# Substitutions in a minibinder for a cysteine desulfurase

Target, cysteine desulfurase from Aerococcus christensenii (possibly a single domain): MAFQATAQLKGSPRRYRVHPECKAFTLRDYGFLVTKKGNFEYNQLVKAAITDQKGVYLKMAVDQDVHKLQMTVTNQKGLVALDVYHGKGMEGIAAQLDFIFKDMEERHVLQEVTD

Starting 71-residue binder: DDDDEIYEVRVELKGKERTLRLNRKEMKEFLLILKEIAKAIEEGAPPGHIRYLEGLLETFLEKIIEKQAKQ

Structure prediction before any mutation:
């Protein structure tokens, strides 16, 4: 998956860019980890309910210049990109992703791109 | 069985105070979510993780409210 100026989860109507005020310290404070190449990576297990045994991984990366990003949601083994917005029974996971993206906007990590 | 026990809890959801009735299994899930939130805060978890847990709590409470409305 290549770094792009904007990114969108599979099946999502919402497209995002790195927030204009986002800096390296913003990403570190949020919980992104710096890779050996200097990029920033964020990985989070997301479940629909606290008692569920299985969930999905939200994976996000921002390039070292804090300009480009990529994002995906995978099965728990990390092998398959999922469309949680159109999958049957995925409504709970989609809701949790929406909470996370809203929080990322509020903390100036992401900004929604409206055309 | 254990699901016949009813616990009343007062919560604030979306700025409104509500009294909810939880059976034993629902009460266990509620307390587990609260415990996980408290643990995440104590351990200094990333803000995104804490927000995710808060989302789980909100979704859980909304489900209870919907259940009560059908009764």

The target site includes helical residues Y30, Q96, F99, I100, D103 and R107, a strand from Q44 to V46, and a loop from K47 to T51. All structures and binding effects here are computed, not measured. Each round modifies the parent sequence, the best binder so far.

## Round 1: R51N/L56I

Binder R51 lies against target F99 and D103, while L56 contacts target A48, A49, I50 and Q96. What happens when both change?

Result: Predicted affinity decreases, and the binder cannot be placed reliably. Shortening the arginine may remove a partner for acidic target D103, but the two effects are inseparable here.

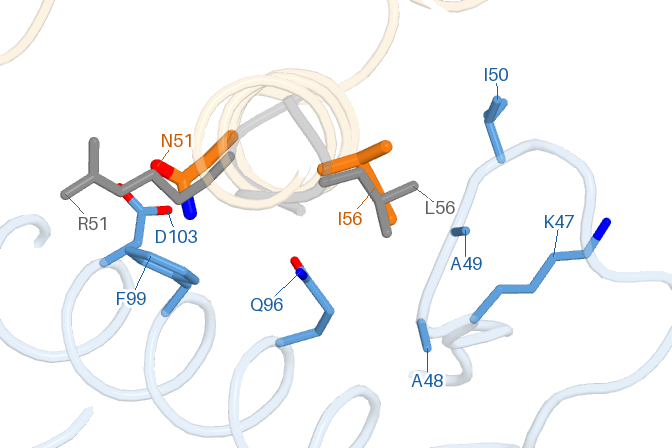
R51N/L56I near target I50, Q96, F99 and D103, with old side chains gray, new ones orange and target residues blue. Each close-up shows one of several predicted models, with close polar atoms joined by dashes; a bond that most other predictions lack is treated as absent in the text.

## Round 2: E36K/Y52Q/L56F

Binder E36 and L56 touch target I50. Binder Y52 rests on target V46, Q96 and I100 and hydrogen-bonds to the target's K47 backbone. How do three replacements fare?

Result: The modelled interaction gets much weaker, with no dependable pose. Losing tyrosine's ring and reach is one plausible cause.

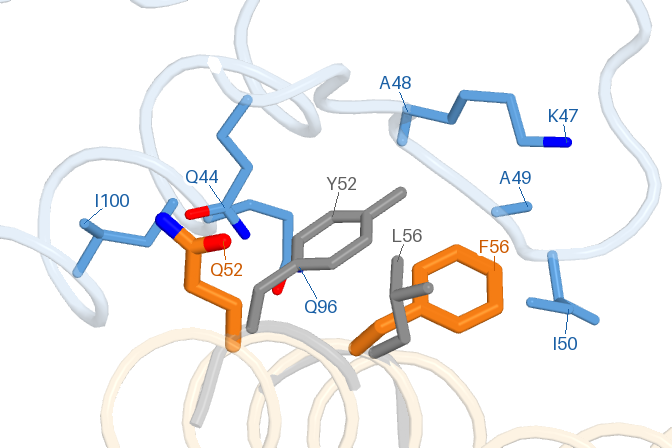
Y52Q/L56F overlaid on the earlier pose, near target K47, I50, Q96 and I100.

## Round 3: G55N

Binder G55, in helix 2, only grazes target Q96 and F99. What does adding a side chain do?

Result: The substitution is expected to enhance affinity and joins the parent sequence. N55 hydrogen-bonds to target Q96 and packs against F99, probably filling space glycine left empty. Binder R51 gains a salt bridge to target D103, though it also nears positive R107. Binder P47 loses its contacts, and L56 leaves target A49.

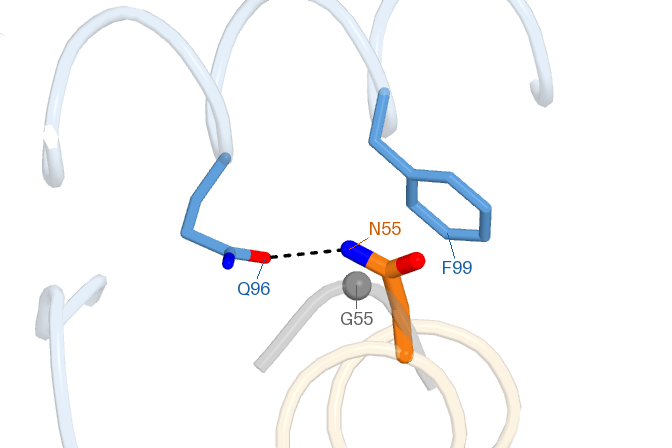
G55N beside target Q96 and F99.

## Round 4: L32W

Binder L32, in helix 1, leans on target I50. Does a large ring matter here?

Result: Predicted affinity is essentially unchanged, so leucine stays. W32 reaches target T51 as well as I50, suggesting room for bulk but little reward.

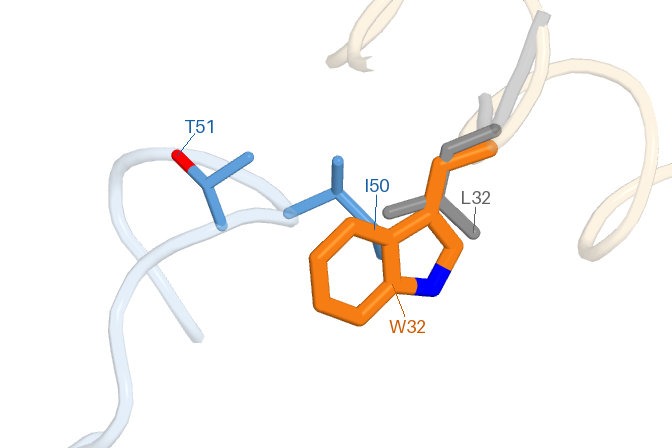
L32W beside target I50 and T51.

## Round 5: L56I

Binder L56 now touches target I50 and Q96. What does isoleucine do on its own?

Result: The calculation shows no clear preference, and leucine remains. I56 retains only the target Q96 contact. This tolerance points toward R51N as the problem in round 1, although the parent differed.

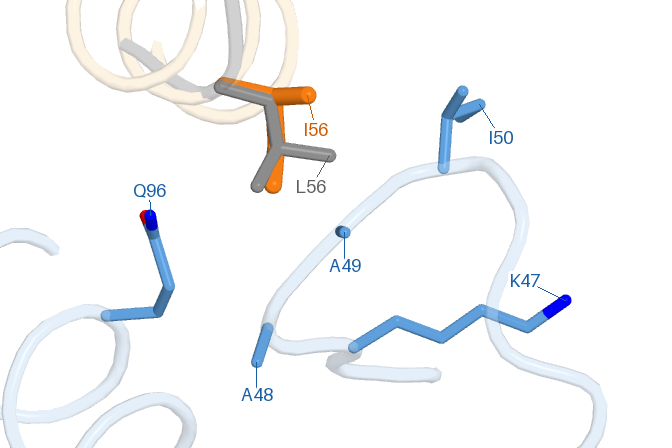
L56I near target I50 and Q96.

## Round 6: E29K/N55A

Binder E29 touches target T51, and N55 engages target Q96 and F99. What follows from a charge reversal and a shorter side chain?

Result: Predicted affinity falls sharply, and no reliable pose emerges. Alanine cannot make asparagine's side-chain hydrogen bond, though the lysine may also contribute.

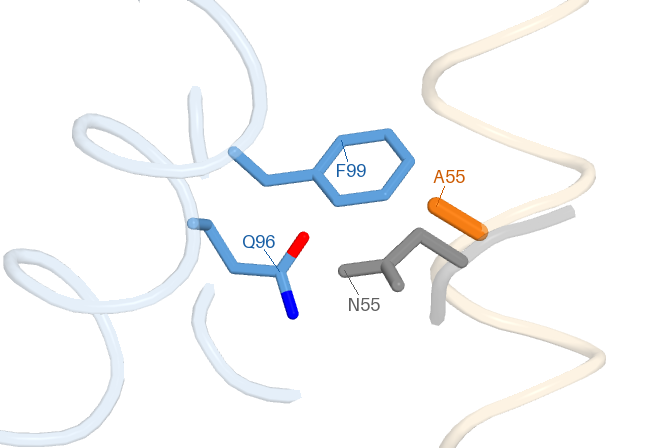
E29K/N55A, showing position 55 near target Q96 and F99.

## Round 7: L32M/E36P/H49S

Binder L32 and E36 flank target I50, while H49 brushes target Y42 and Q44. How does this trio compare?

Result: It is strongly disfavored by the calculation, even though S49 hydrogen-bonds to target Y42 and Q44. M32 trades target I50 for T51, while P36 still touches I50. Proline lacks a backbone NH and may strain helix 1, outweighing the new bonds.

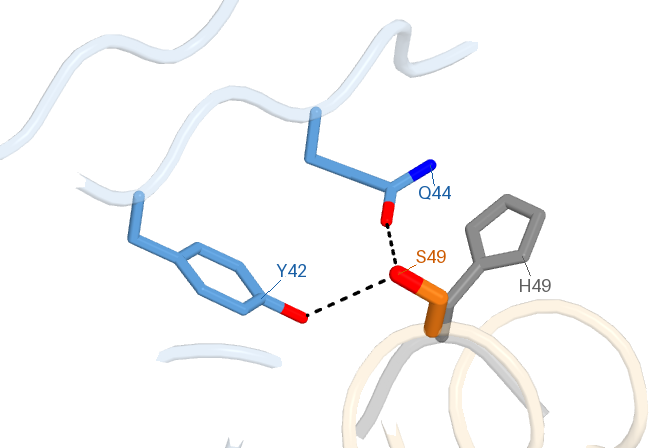
H49S beside target Y42 and Q44.

## Round 8: E29M/H49Q/L56T

Binder E29 contacts target T51, H49 skims target Y42 and Q44, and L56 meets target I50 and Q96. What if all three are exchanged?

Result: The modelled interaction becomes far weaker and the pose uncertain. Small, polar threonine may cover target I50 poorly, but no single cause is established.

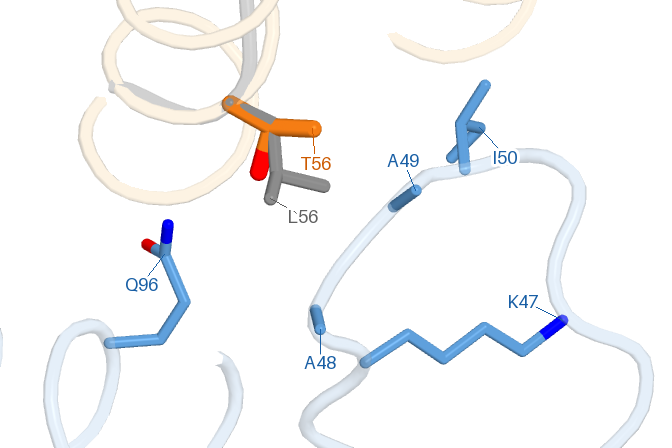
L56T overlaid on the earlier pose, near target I50 and Q96.

## Round 9: E5K/G48S

Binder E5 has no steady target contact, and G48 barely reaches target Y30, Y42 and D103. What do lysine and serine bring?

Result: Predicted affinity increases, and both are carried forward. S48 packs against target Y30 and hydrogen-bonds to its backbone, while binder H49 gains a bond to target Q44. Binder Y52 loses contact with target Q96, and L56 with target I50. Since K5 makes no steady contact, serine is the likelier contributor.

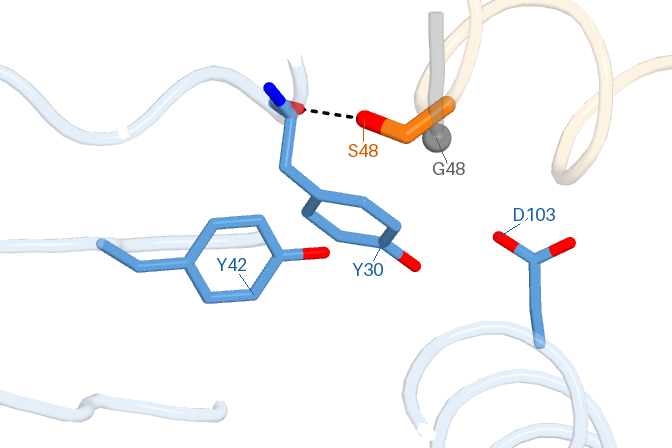
G48S near target Y30, Y42 and D103.

## Round 10: D1S/K28E/I33S

Binder I33 sits against target I50, whereas D1 and K28 lack stable contacts. What is the combined effect?

Result: The calculation favors the trio, which enters the parent sequence. S33 hardly touches target I50, but binder E29 and L56 now pack there. A smaller side chain may let the helices settle around it, although the other substitutions could matter too.

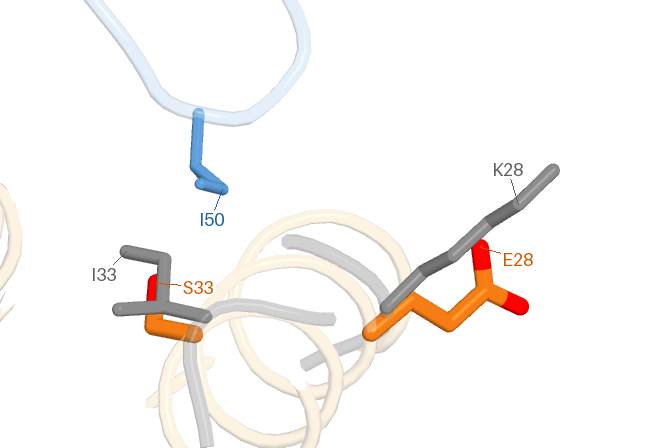
I33S and K28E, with target I50.

## Round 11: K16R/P46S/E58V

Binder P46, in a loop, touches target G31, while K16 and E58 have no steady partners in this parent. Does replacing them register?

Result: Modelled affinity stays about level, and none is kept. S46 only grazes target Y30 and G31, so proline's contact seems dispensable.

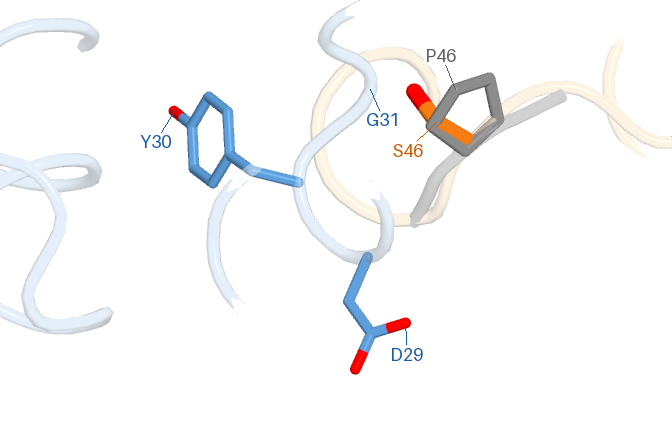
P46S near target D29, Y30 and G31.

## Round 12: E29F/S33A/S48R

Binder E29 contacts target I50 and T51, S33 skims target I50, and S48 bonds to target Y30. How are these replacements received?

Result: They are expected to reduce affinity greatly. R48 keeps the backbone bond and adds contact with target Y42, but binder F29 and L32 lose target I50. Binder P46 and H49 also lose their partners. The bulkier side chains may displace the binder.

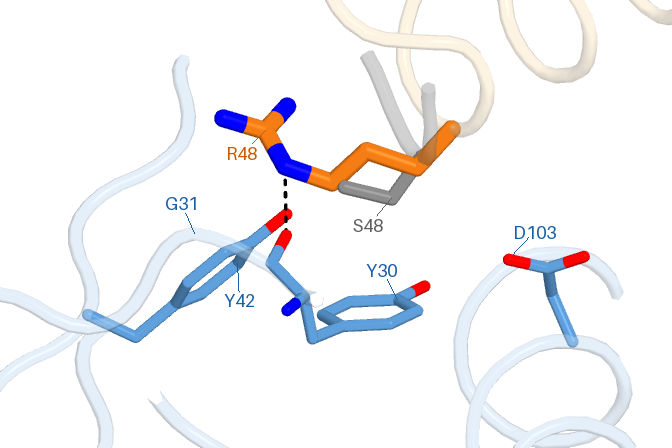
S48R near target Y30, G31 and Y42.

## Round 13: K70Q

Binder K70, at the end of helix 2, has no lasting target contact. Does its charge count?

Result: Predicted affinity holds steady, and lysine stays. Q70 likewise remains outside the interface.

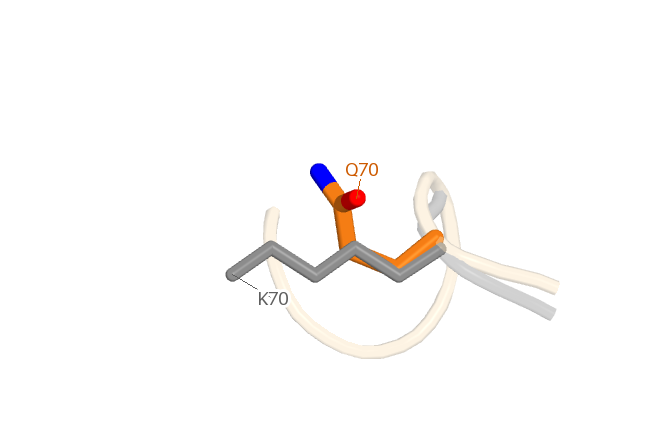
K70Q, with no target residue close enough to draw.

## Round 14: A38G

Binder A38, in helix 1, makes no steady target contact. What does removing its methyl group do?

Result: The modelled interaction is about the same, and alanine is retained. Glycine can loosen a helix, but no cost is apparent here.

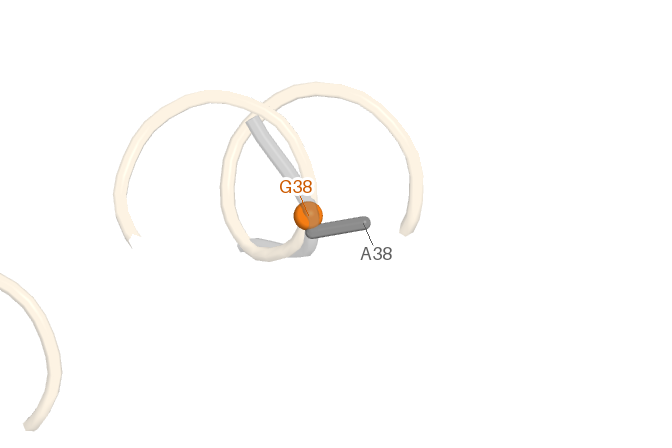
A38G, with no target residue nearby.

## Round 15: E8V/E66V

Neither binder E8, in strand 1, nor E66, in helix 2, steadily touches the target. What if both become hydrophobic?

Result: Computed affinity barely moves, so the parent stands. Neither valine finds a target partner.

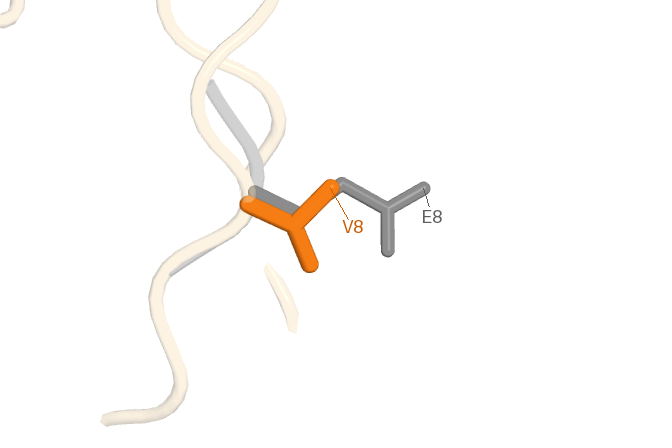
E8V, with no target residue in range.

## Round 16: E29A/Y52H/L56Q

Binder E29 touches target I50 and T51, Y52 engages target V46, K47 and I100, and L56 meets target A49, I50 and Q96. How does changing all three turn out?

Result: Predicted affinity drops steeply. H52 shifts toward target Y30 and F99, giving up V46 and the K47 bond. A29 barely makes contact, Q56 loses target A49, and binder R51 stops packing against target D103. Other binder residues move onto target I50, apparently without compensating.

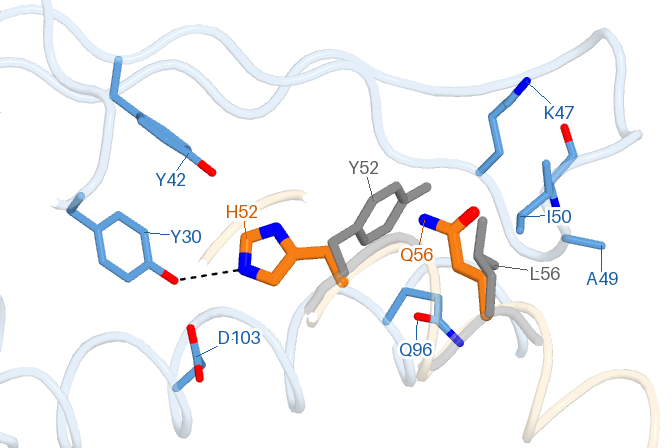
Y52H/L56Q near target Y30, K47, I50 and Q96.

## Round 17: S48G/N55Q

Binder S48 hydrogen-bonds to target Y30, and N55 to target Q96. What comes of shortening one and lengthening the other?

Result: The pair is disfavored by the calculation. Both bonds vanish, as does the one from binder H49 to target Q44. Q55 still touches target F99, but its extra methylene probably misplaces the amide.

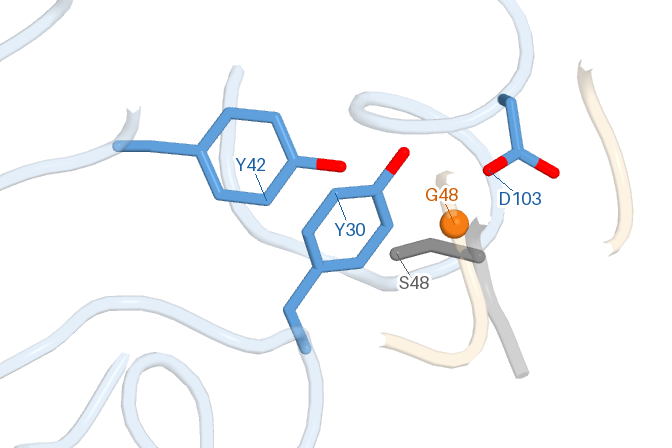
S48G near target Y30, Y42 and D103.

## The final design

The best design comes from round 10 and carries D1S/E5K/K28E/I33S/G48S/G55N. Its modelled interface is confident, and its predicted affinity is far above that of the start.

Final sequence: SDDDKIYEVRVELKGKERTLRLNRKEMEEFLLSLKEIAKAIEEGAPPSHIRYLENLLETFLEKIIEKQAKQ

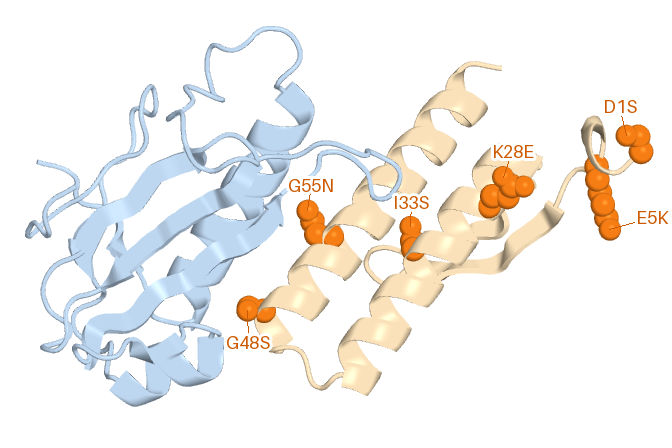
The final complex, with the target pale blue, the binder pale orange and substituted side chains as orange spheres.

## What does this target want from a binder?

The predictions favor small polar side chains at two helix 2 positions: asparagine at 55 for target Q96 and F99, and serine at 48 for the target Y30 backbone. Asparagine has the firmer evidence, having been introduced alone. Around them, the modelled interface uses binder R51 against target D103, Y52 against target V46, K47 and I100, and hydrogen bonds from H49 to target Q44 and T59 to target Q96.

Binder E29, L32, E36 and L56 surround target I50. Hydrophobic residues suit positions 32 and 56, which tolerate tryptophan and isoleucine respectively, while serine suffices at 33.

The calculations argue against proline within helix 1, polar residues at 56, arginine at 48, and replacing E29, R51, Y52 or N55, although each warning comes from combined substitutions. Changes made solely outside the interface have little predicted effect.